Interviewer: This site mixes greasy side chains with acidic ones, across a helix and a strand. How does a binder cover the hydrocarbon while satisfying the polar groups?

Designer: That is the problem posed by the bacterial RNA-binding protein KhpA, and our binder is a nanobody. Every structure and binding outcome here is a computer prediction, with nothing measured.

Interviewer: The target sequence is: MSAPRDEFAADAAVNPAVDPADLPQGDELTIGQERVLELISYVVVNLVSHPADVTVDILHRQDRDVYQVKVNPEDLGRVIGKGGQTARALRVLLTAVSARTDQRIGLDIVE

The starting nanobody is: QVQLAESGGGLVQAGGSLRLSCAASGRTDSLFTMGWFRQAPGKERDFVAGILVGLGHPYYADSVKGRFTITRDNYKNTLYLQMDSLKPEDTAVYYCKGAGRPLSLSGSDGVWGQGTLVTVSS

Modelled complex:
Amino acid sequence: MSAPRDEFAADAAVNPAVDPADLPQGDELTIGQERVLELISYVVVNLVSHPADVTVDILHRQDRDVYQVKVNPEDLGRVIGKGGQTARALRVLLTAVSARTDQRIGLDIVE
Amino acid sequence: QVQLAESGGGLVQAGGSLRLSCAASGRTDSLFTMGWFRQAPGKERDFVAGILVGLGHPYYADSVKGRFTITRDNYKNTLYLQMDSLKPEDTAVYYCKGAGRPLSLSGSDGVWGQGTLVTVSS
């Protein structure tokens, strides 16, 4: 028997493993994209109280990658920081990464 | 597709230790994060620990920090949970979960193992 979320097992069987946009389209990430994704994920999961709720998607826009971070609503303030200072620091770090990896990187933080 | 199989559960005295394993097979290169959840009798399933598969960085629920250690053997595609200083409130069915992108472990997507029972006696 699958997990107590048996609706999970049924959902897993009927829920085709995710939004098709997440799995089949360009499922190969470059090494640079994987490293940026891991960097953002590492920082964010260590800032929040609900790390299992953290999602980081890559949105491919106008020849640049926007990394969209979604967190539990209770954690939004932890990721943004007072006066936006935490999010700004993360963007500065990603700017340095962009220069080193020849990537155009955006960051979007949503709830 | 990915399949997960847990093992290592059992009965242990309070203060004791257990090591859980979760063997991953199939398209394991699609996994971005893996983790452990647990469900005690009459309770909802709770997050225990997670790991970013690529960098191997662990993260934990507050209730288990300092007592539990999550690791992954990339060579064997096996996730481990070392549980030390076990307490009766750690009694639960423990589930392994793997998720791709997006990497939320709490969502309805991803793949679950069958569960392994851990009983901690007083």
């Amino acid at each position: 028997m699958s997990a107590p979320r048996d609706e999970f097992a049924a959902d897993a069987a009927v829920n085709p493993a995710v939004d098709p946009a997440d799995l089949p389209q360009g499922d190969e990430l470059t090494i640079g994209q994987e490293r940026v994704l891991e960097l953002i994920s590492y920082v964010v999961v260590n800032l929040v109280s609900h790390p299992a709720d953290v999602t980081v998607d890559i949105l491919h826009r106008q020849d640049r990658d926007v990394y969209q971070v979604k967190v539990n609503p209770e954690d939004l303030g932890r990721v943004i920081g007072k006066g936006g200072q935490t999010a700004r620091a993360l963007r500065v770090l990603l700017t340095a990464v962009s220069a080193r990896t020849d990537q155009r990187i955006g960051l979007d933080i949503v709830e | 597709q990915v399949q997960l199989a847990e093992s290592g559960g059992g009965l242990v005295q309070a203060g004791g230790s257990l090591r859980l394993s979760c063997a991953a097979s199939g398209r394991t290169d699609s996994l971005f994060t893996m983790g452990w959840f647990r469900q005690a009798p009459g309770k909802e399933r709770d997050f225990v620990a997670g790991i970013l598969v690529g960098l191997g960085h662990p993260y934990y629920a507050d209730s288990v920090k300092g007592r539990f250690t999550i690791t992954r053997d990339n060579y064997k595609n096996t996730l481990y949970l070392q549980m030390d200083s076990l307490k009766p409130e750690d009694t639960a069915v423990y589930y392994c979960k793997g998720a791709g992108r997006p990497l939320s472990l709490s969502g309805s997507d991803g793949v679950w193992g069958q569960g392994t029972l851990v009983t901690v006696s007083s």

With residues numbered sequentially along each chain, where does it sit?

Designer: CDR1 and CDR2 lie against the target's helix, around L37, E38, S41, Y42 and V45. CDR3 follows the target's A52 to T55 into the strand.

Interviewer: Characterise the outcome of the mutation R101→W.

Designer: Predicted binding improves. In CDR3, arginine touches only the target's L29. Tryptophan adds target L37, D57 and I58 and hydrogen-bonds to the V56 backbone, so its broad ring seems to suit this largely hydrophobic patch. This design becomes the running best.

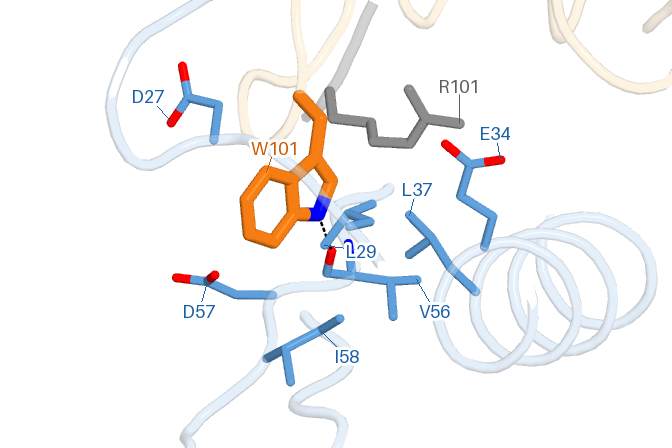
R101→W near target L29, L37, V56 and I58, with the old side chain gray, the new orange and target residues blue. Only one of the repeated predictions is pictured each time, with dashes for its possible hydrogen bonds; some don't hold up in repeat predictions, and the text doesn't count them.

Interviewer: A colleague thinks Y59→N + P102→L binds more poorly than the running best. True?

Designer: Yes, far more poorly in the prediction, with no reliable pose. Y59 in CDR2 ordinarily covers target V45 and P51, and P102 in CDR3 meets target D57. Losing the aromatic ring may matter, but the pair cannot be separated.

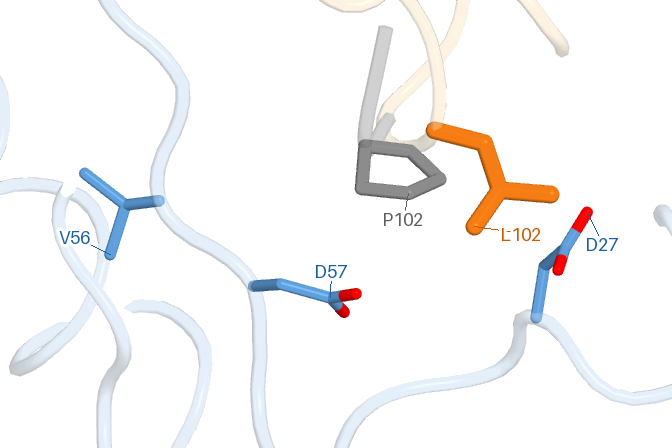
P102→L overlaid on the earlier pose, near target D27, V56 and D57.

Interviewer: Is S104→A + D109→G likely to hurt?

Designer: No, it is predicted to help, and both mutations carry forward. Both lie in CDR3: position 104 touches target D53 before and after, while 109 has no lasting contact either way. The pose moves, but these contacts don't explain the gain.

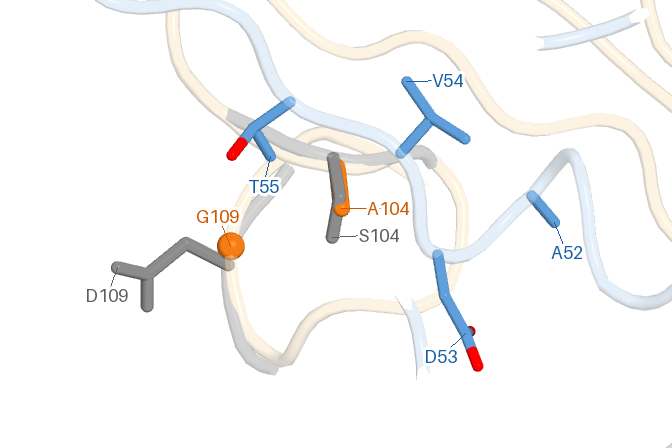
S104→A + D109→G, shown with target A52, D53, V54 and T55.

Interviewer: Is Y59→D a favourable change?

Designer: No, the prediction is strongly unfavourable, and no trustworthy pose emerges. Tyrosine covers target V45, P51 and A52, a nonpolar surface that a short, charged aspartate probably cannot match.

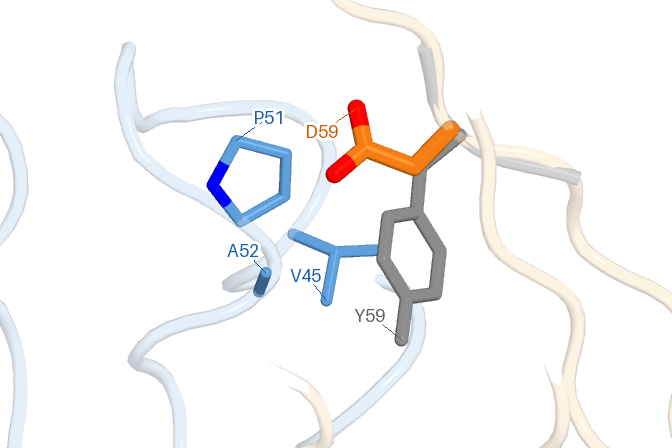
Y59→D overlaid on the earlier pose, near target V45, P51 and A52.

Interviewer: If the running best acquires F32→L + L105→Y, which way does binding move?

Designer: Sharply downward, by prediction, leaving the placement uncertain. F32 in CDR1 normally rests on target L37 and S41, while L105 in CDR3 holds target A52 through packing and a backbone hydrogen bond. Either replacement could spoil the fit.

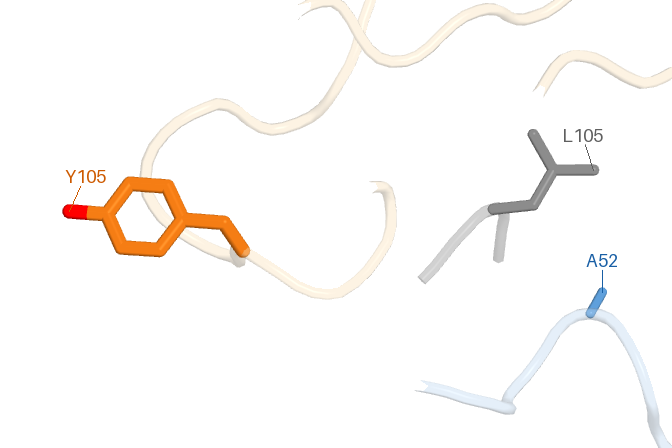
L105→Y overlaid on the earlier pose, beside target A52.

Interviewer: Claim: L105→D makes a better binder. Agree or disagree?

Designer: Disagree; predicted binding is far worse, without a dependable pose. Aspartate keeps the backbone groups that bond to target A52, so the likely trouble is trading leucine's nonpolar bulk for a charge.

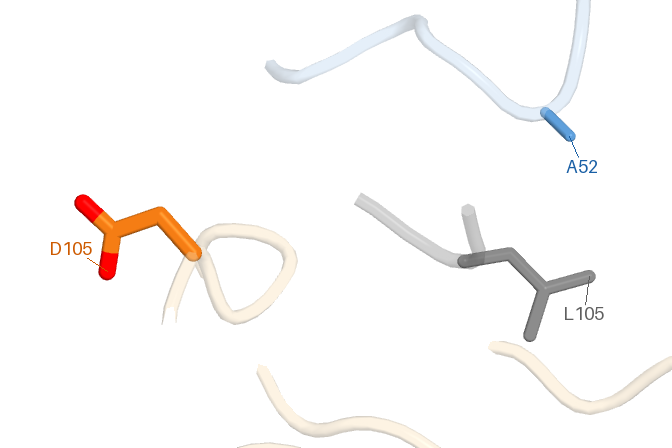
L105→D overlaid on the earlier pose, beside target A52.

Interviewer: What is the outcome of L55→Y + S106→G?

Designer: Predicted binding is impaired. In CDR2, tyrosine gains hydrogen bonds to target R35 and E38 but gives up leucine's contact with Y42. In CDR3, glycine keeps the backbone pairing with target A52 but loses serine's other bonds to A52 and D53. The binder's H57 also loses its bond to target N46. The new bonds apparently don't compensate.

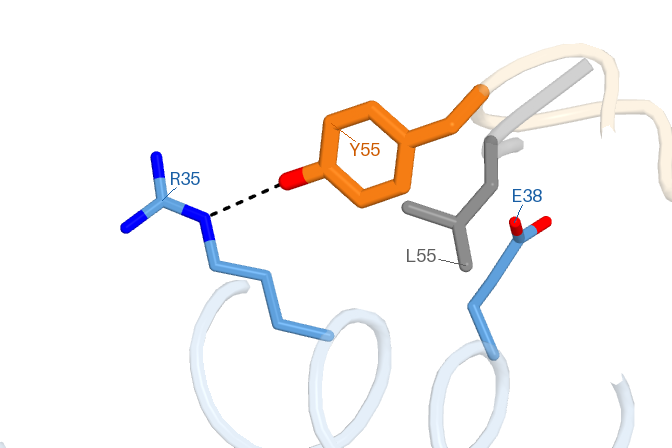
L55→Y near target R35 and E38, with the old binder overlaid on the new pose.

Interviewer: My colleague expects F32→L + G54→R to weaken binding. Is that so?

Designer: Yes, the predicted loss is large. Arginine in CDR2 forms a salt bridge with target E34, where glycine only grazes E38. But leucine merely brushes target L29 and L37, replacing phenylalanine's firm packing, and the binder's W101 loses its bond to target V56. A salt bridge is no guarantee.

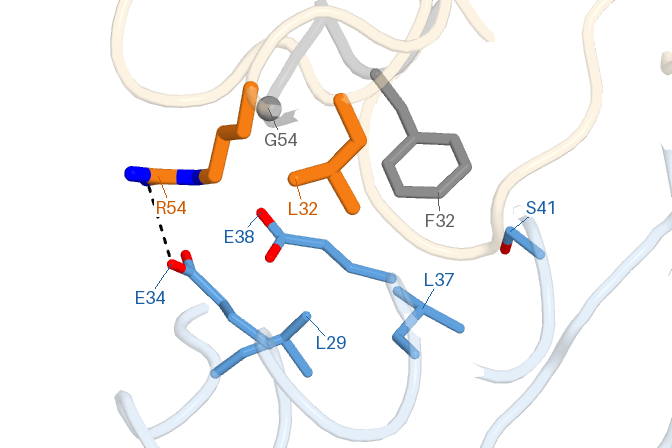
F32→L + G54→R among target L29, E34, L37, E38 and S41.

Interviewer: Would A104→T harm the interaction?

Designer: Yes, severely, according to the model. Alanine sits against target D53, whereas threonine meets V54 and T55 in a shifted pose. Its branched side chain may be too bulky for the loop's close approach.

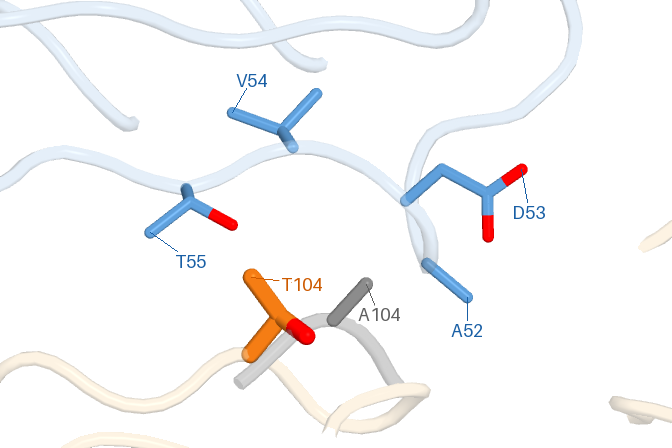
A104→T beside target A52, D53, V54 and T55.

Interviewer: Does D29→S + A104→G favour binding?

Designer: No, it is predicted to be unfavourable. Position 29 in CDR1 makes no persistent contact in either form. Glycine loses alanine's packing on target D53 and only skims A52, V54 and T55. The methyl group may be useful, though the paired mutation leaves that open.

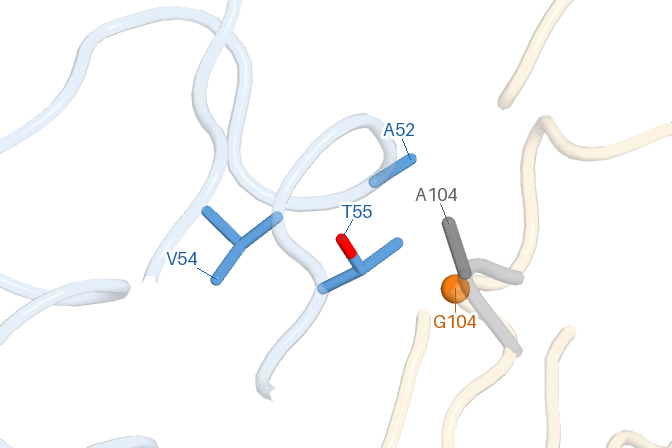
A104→G near target A52, V54 and T55, with the old binder overlaid on the new pose.

Interviewer: Suppose the running best gains A104→F. Where does binding go?

Designer: Steeply down in the prediction, with no credible pose. As with threonine, I infer that space is limited where alanine meets target D53.

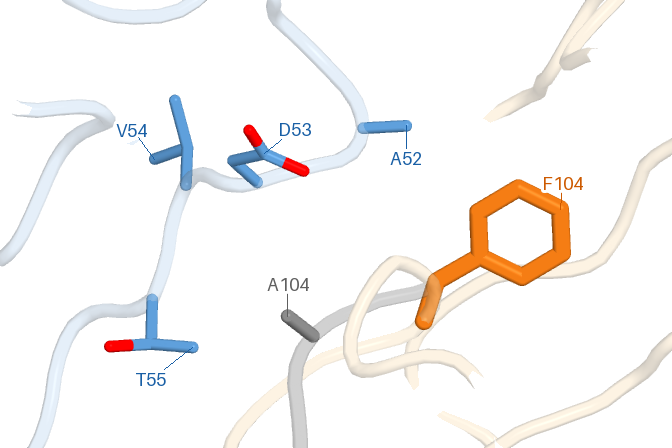
A104→F overlaid on the earlier pose, near target A52 to T55.

Interviewer: Claim: G54→A + L55→W beats the running best. Do you agree?

Designer: I disagree; it is predicted to bind worse. Alanine adds packing on target E34 and E38, but tryptophan touches only E38, where leucine also reaches Y42. Both aromatic replacements at 55 lose that contact, although neither comes alone.

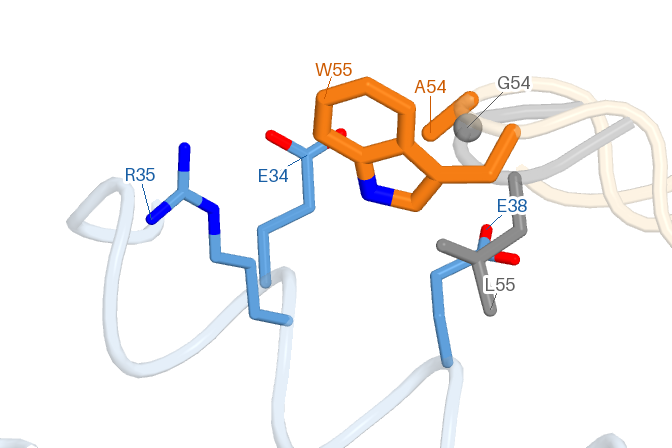
G54→A + L55→W near target E34, R35 and E38, with the old binder overlaid on the new pose.

Interviewer: How would you characterise Y59→R?

Designer: Predicted binding is badly impaired, and the pose is unresolved. With either charge faring poorly here, target V45, P51 and A52 seem to prefer tyrosine's flat, uncharged ring.

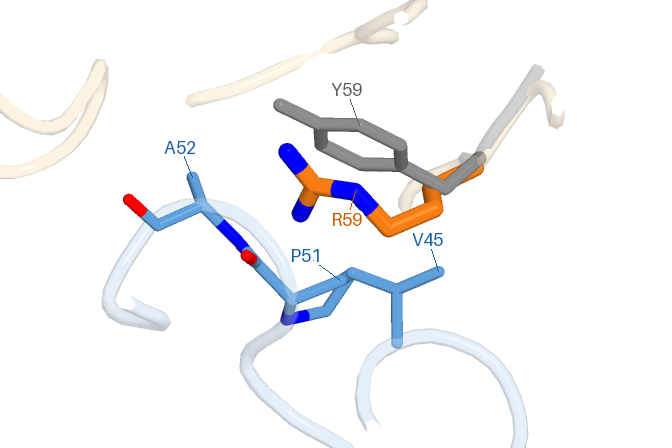
Y59→R overlaid on the earlier pose, near target V45, P51 and A52.

Interviewer: Is my colleague right that W101→R + A104→G binds more poorly?

Designer: Yes, much more poorly in the model. Arginine retains target L29 and L37 but loses D57, I58 and the bond to V56. Glycine exchanges packing on target D53 for a backbone bond to V54. The decline fits tryptophan's earlier benefit, though glycine may contribute.

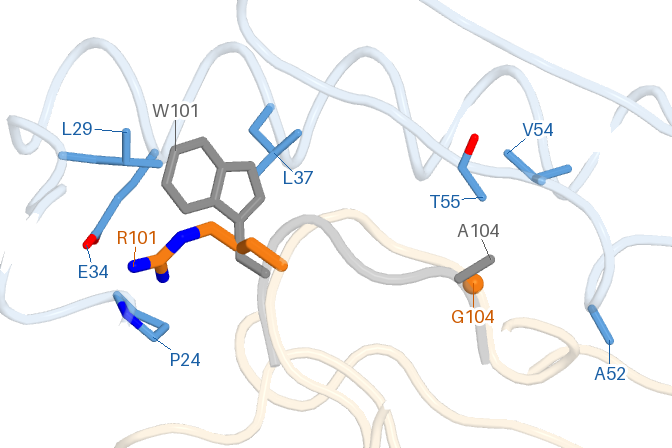
W101→R + A104→G near target L29, L37, V54 and T55, with the old binder overlaid on the new pose.

Interviewer: Is L55→I + P102→G likely to do damage?

Designer: No, it is predicted to help greatly, and becomes the running best. Isoleucine keeps the contacts with target E38 and Y42. Glycine has the backbone NH that proline lacks, and trades packing on target D57 for a backbone bond to V56, while W101 loses its own bond there. The binder's A104 gains a backbone bond to target T55. Better pairing along the strand is plausible, but neither mutation is isolated.

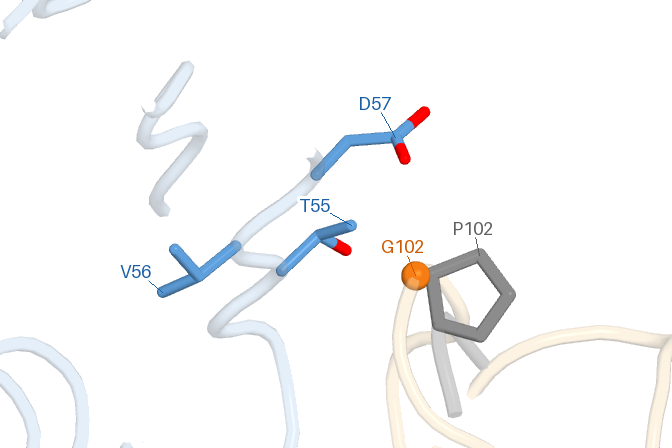
P102→G beside target T55, V56 and D57.

Interviewer: Would you call L105→V favourable?

Designer: No, it is computed to be very unfavourable. Valine still packs on and bonds to target A52, but the pose shifts and neighbouring A104 loses its bond to target T55. The shorter, branched shape may unsettle the loop.

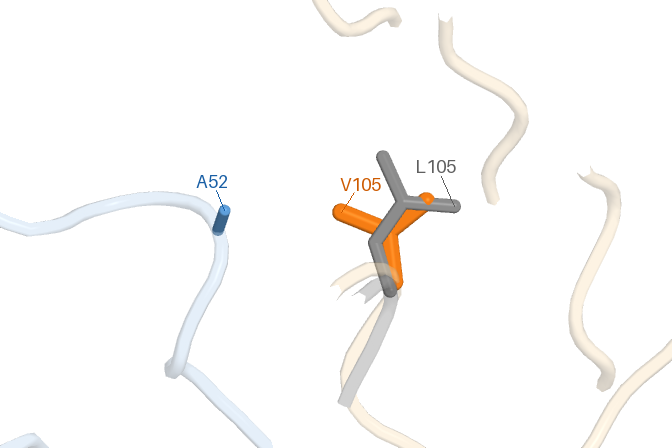
L105→V beside target A52, with the old binder overlaid on the new pose.

Interviewer: With S30→P + L52→G, which direction does binding take?

Designer: A large predicted drop. Glycine in CDR2 abandons leucine's packing on target S41 and Y42, probably leaving a gap. Position 30 in CDR1 only swaps a faint touch on target D27 for one on L23. The A104 bond to target T55 also disappears.

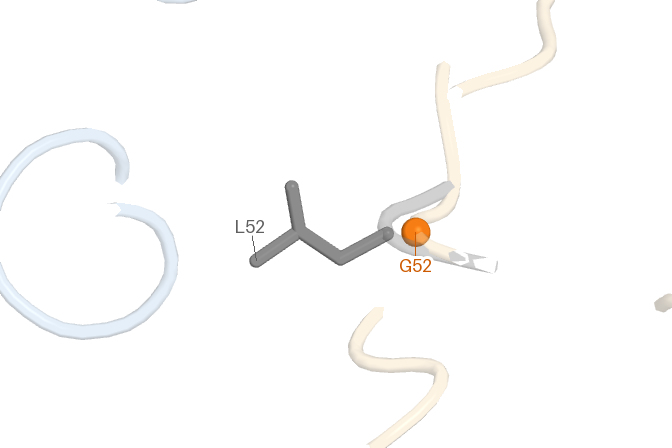
L52→G with the old binder overlaid on the new pose and no target residue near enough to draw.

Interviewer: Claim: D29→T + L105→A binds better. Your view?

Designer: I disagree; the prediction is far worse, with no settled pose. D29 has no stable contact to lose, so I suspect the loss of leucine's bulk against target A52, consistent with the other changes at 105.

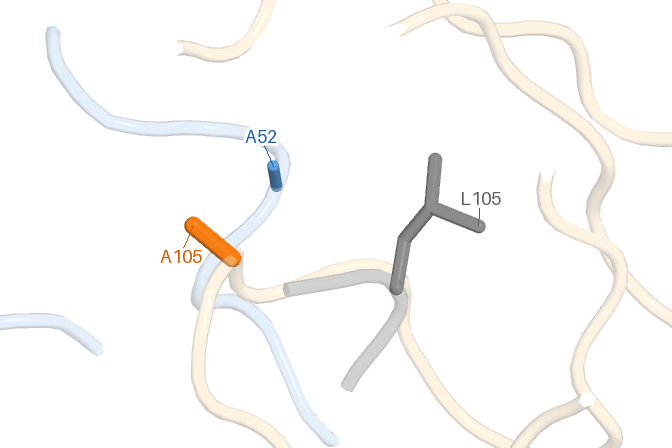
L105→A overlaid on the earlier pose, beside target A52.

Interviewer: What outcome does S30→D + L103→Q give?

Designer: Predicted binding is essentially unchanged, so the running best stays. Aspartate packs on target L23 and Q25, where serine only grazes D27. In CDR3, leucine's light touch on target V54 and T55 gives way to glutamine packing on P24 and bonding to the D22 backbone. W101 loses target G26, so gains and losses may cancel.

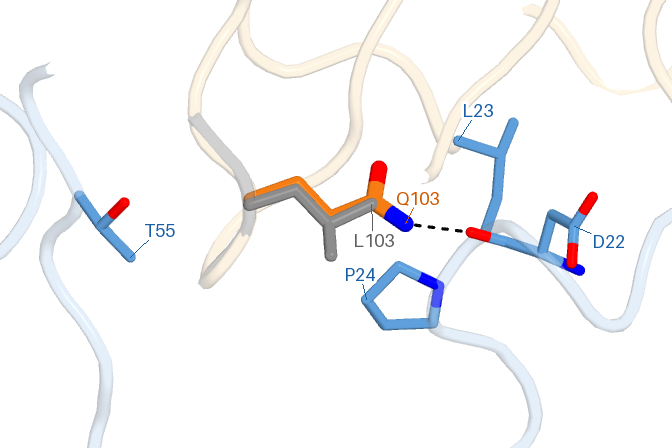
L103→Q near target D22, L23, P24 and T55, with the old binder overlaid on the new pose.

Interviewer: Which design is best overall?

Designer: The one carrying L55→I + R101→W + P102→G + S104→A + D109→G, with a confidently modelled interface and far better predicted binding than the start.

Its sequence is: QVQLAESGGGLVQAGGSLRLSCAASGRTDSLFTMGWFRQAPGKERDFVAGILVGIGHPYYADSVKGRFTITRDNYKNTLYLQMDSLKPEDTAVYYCKGAGWGLALSGSGGVWGQGTLVTVSS

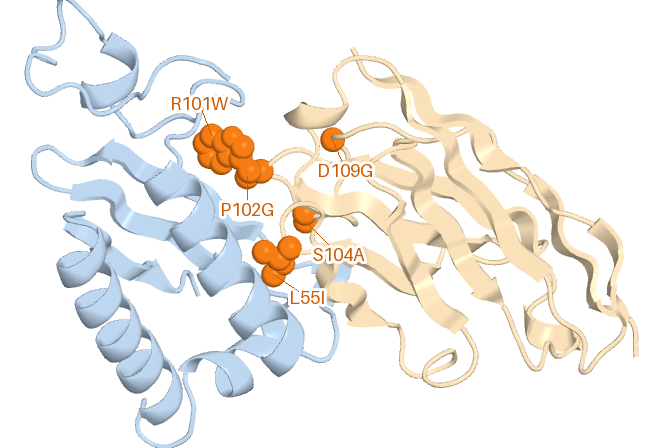
The final complex, with the target pale blue, the binder pale orange and side chains differing from the start as orange spheres.

Interviewer: What does this target want from a binder?

Designer: The predictions favour nonpolar cover for the helix and backbone pairing along the strand. On the helix, that means the binder's F32 against target L37, aliphatic L52 and I55 against target Y42, H57 bonding to target N46, and aromatic Y59 over target V45 and P51.

In CDR3, they favour a broad tryptophan at 101 spanning target L29, L37 and I58, glycine at 102 pairing with target V56, small alanine at 104, leucine at 105 against target A52, and serine at 106 bonding to target A52 and D53. Support for 32, 52, 55, 102 and 106 comes from paired mutations, so it is less certain, and H57 rests on its contacts alone.

They disfavour charge at 59, anything bulkier than alanine at 104, replacing leucine at 105, and giving up existing packing for new polar contacts.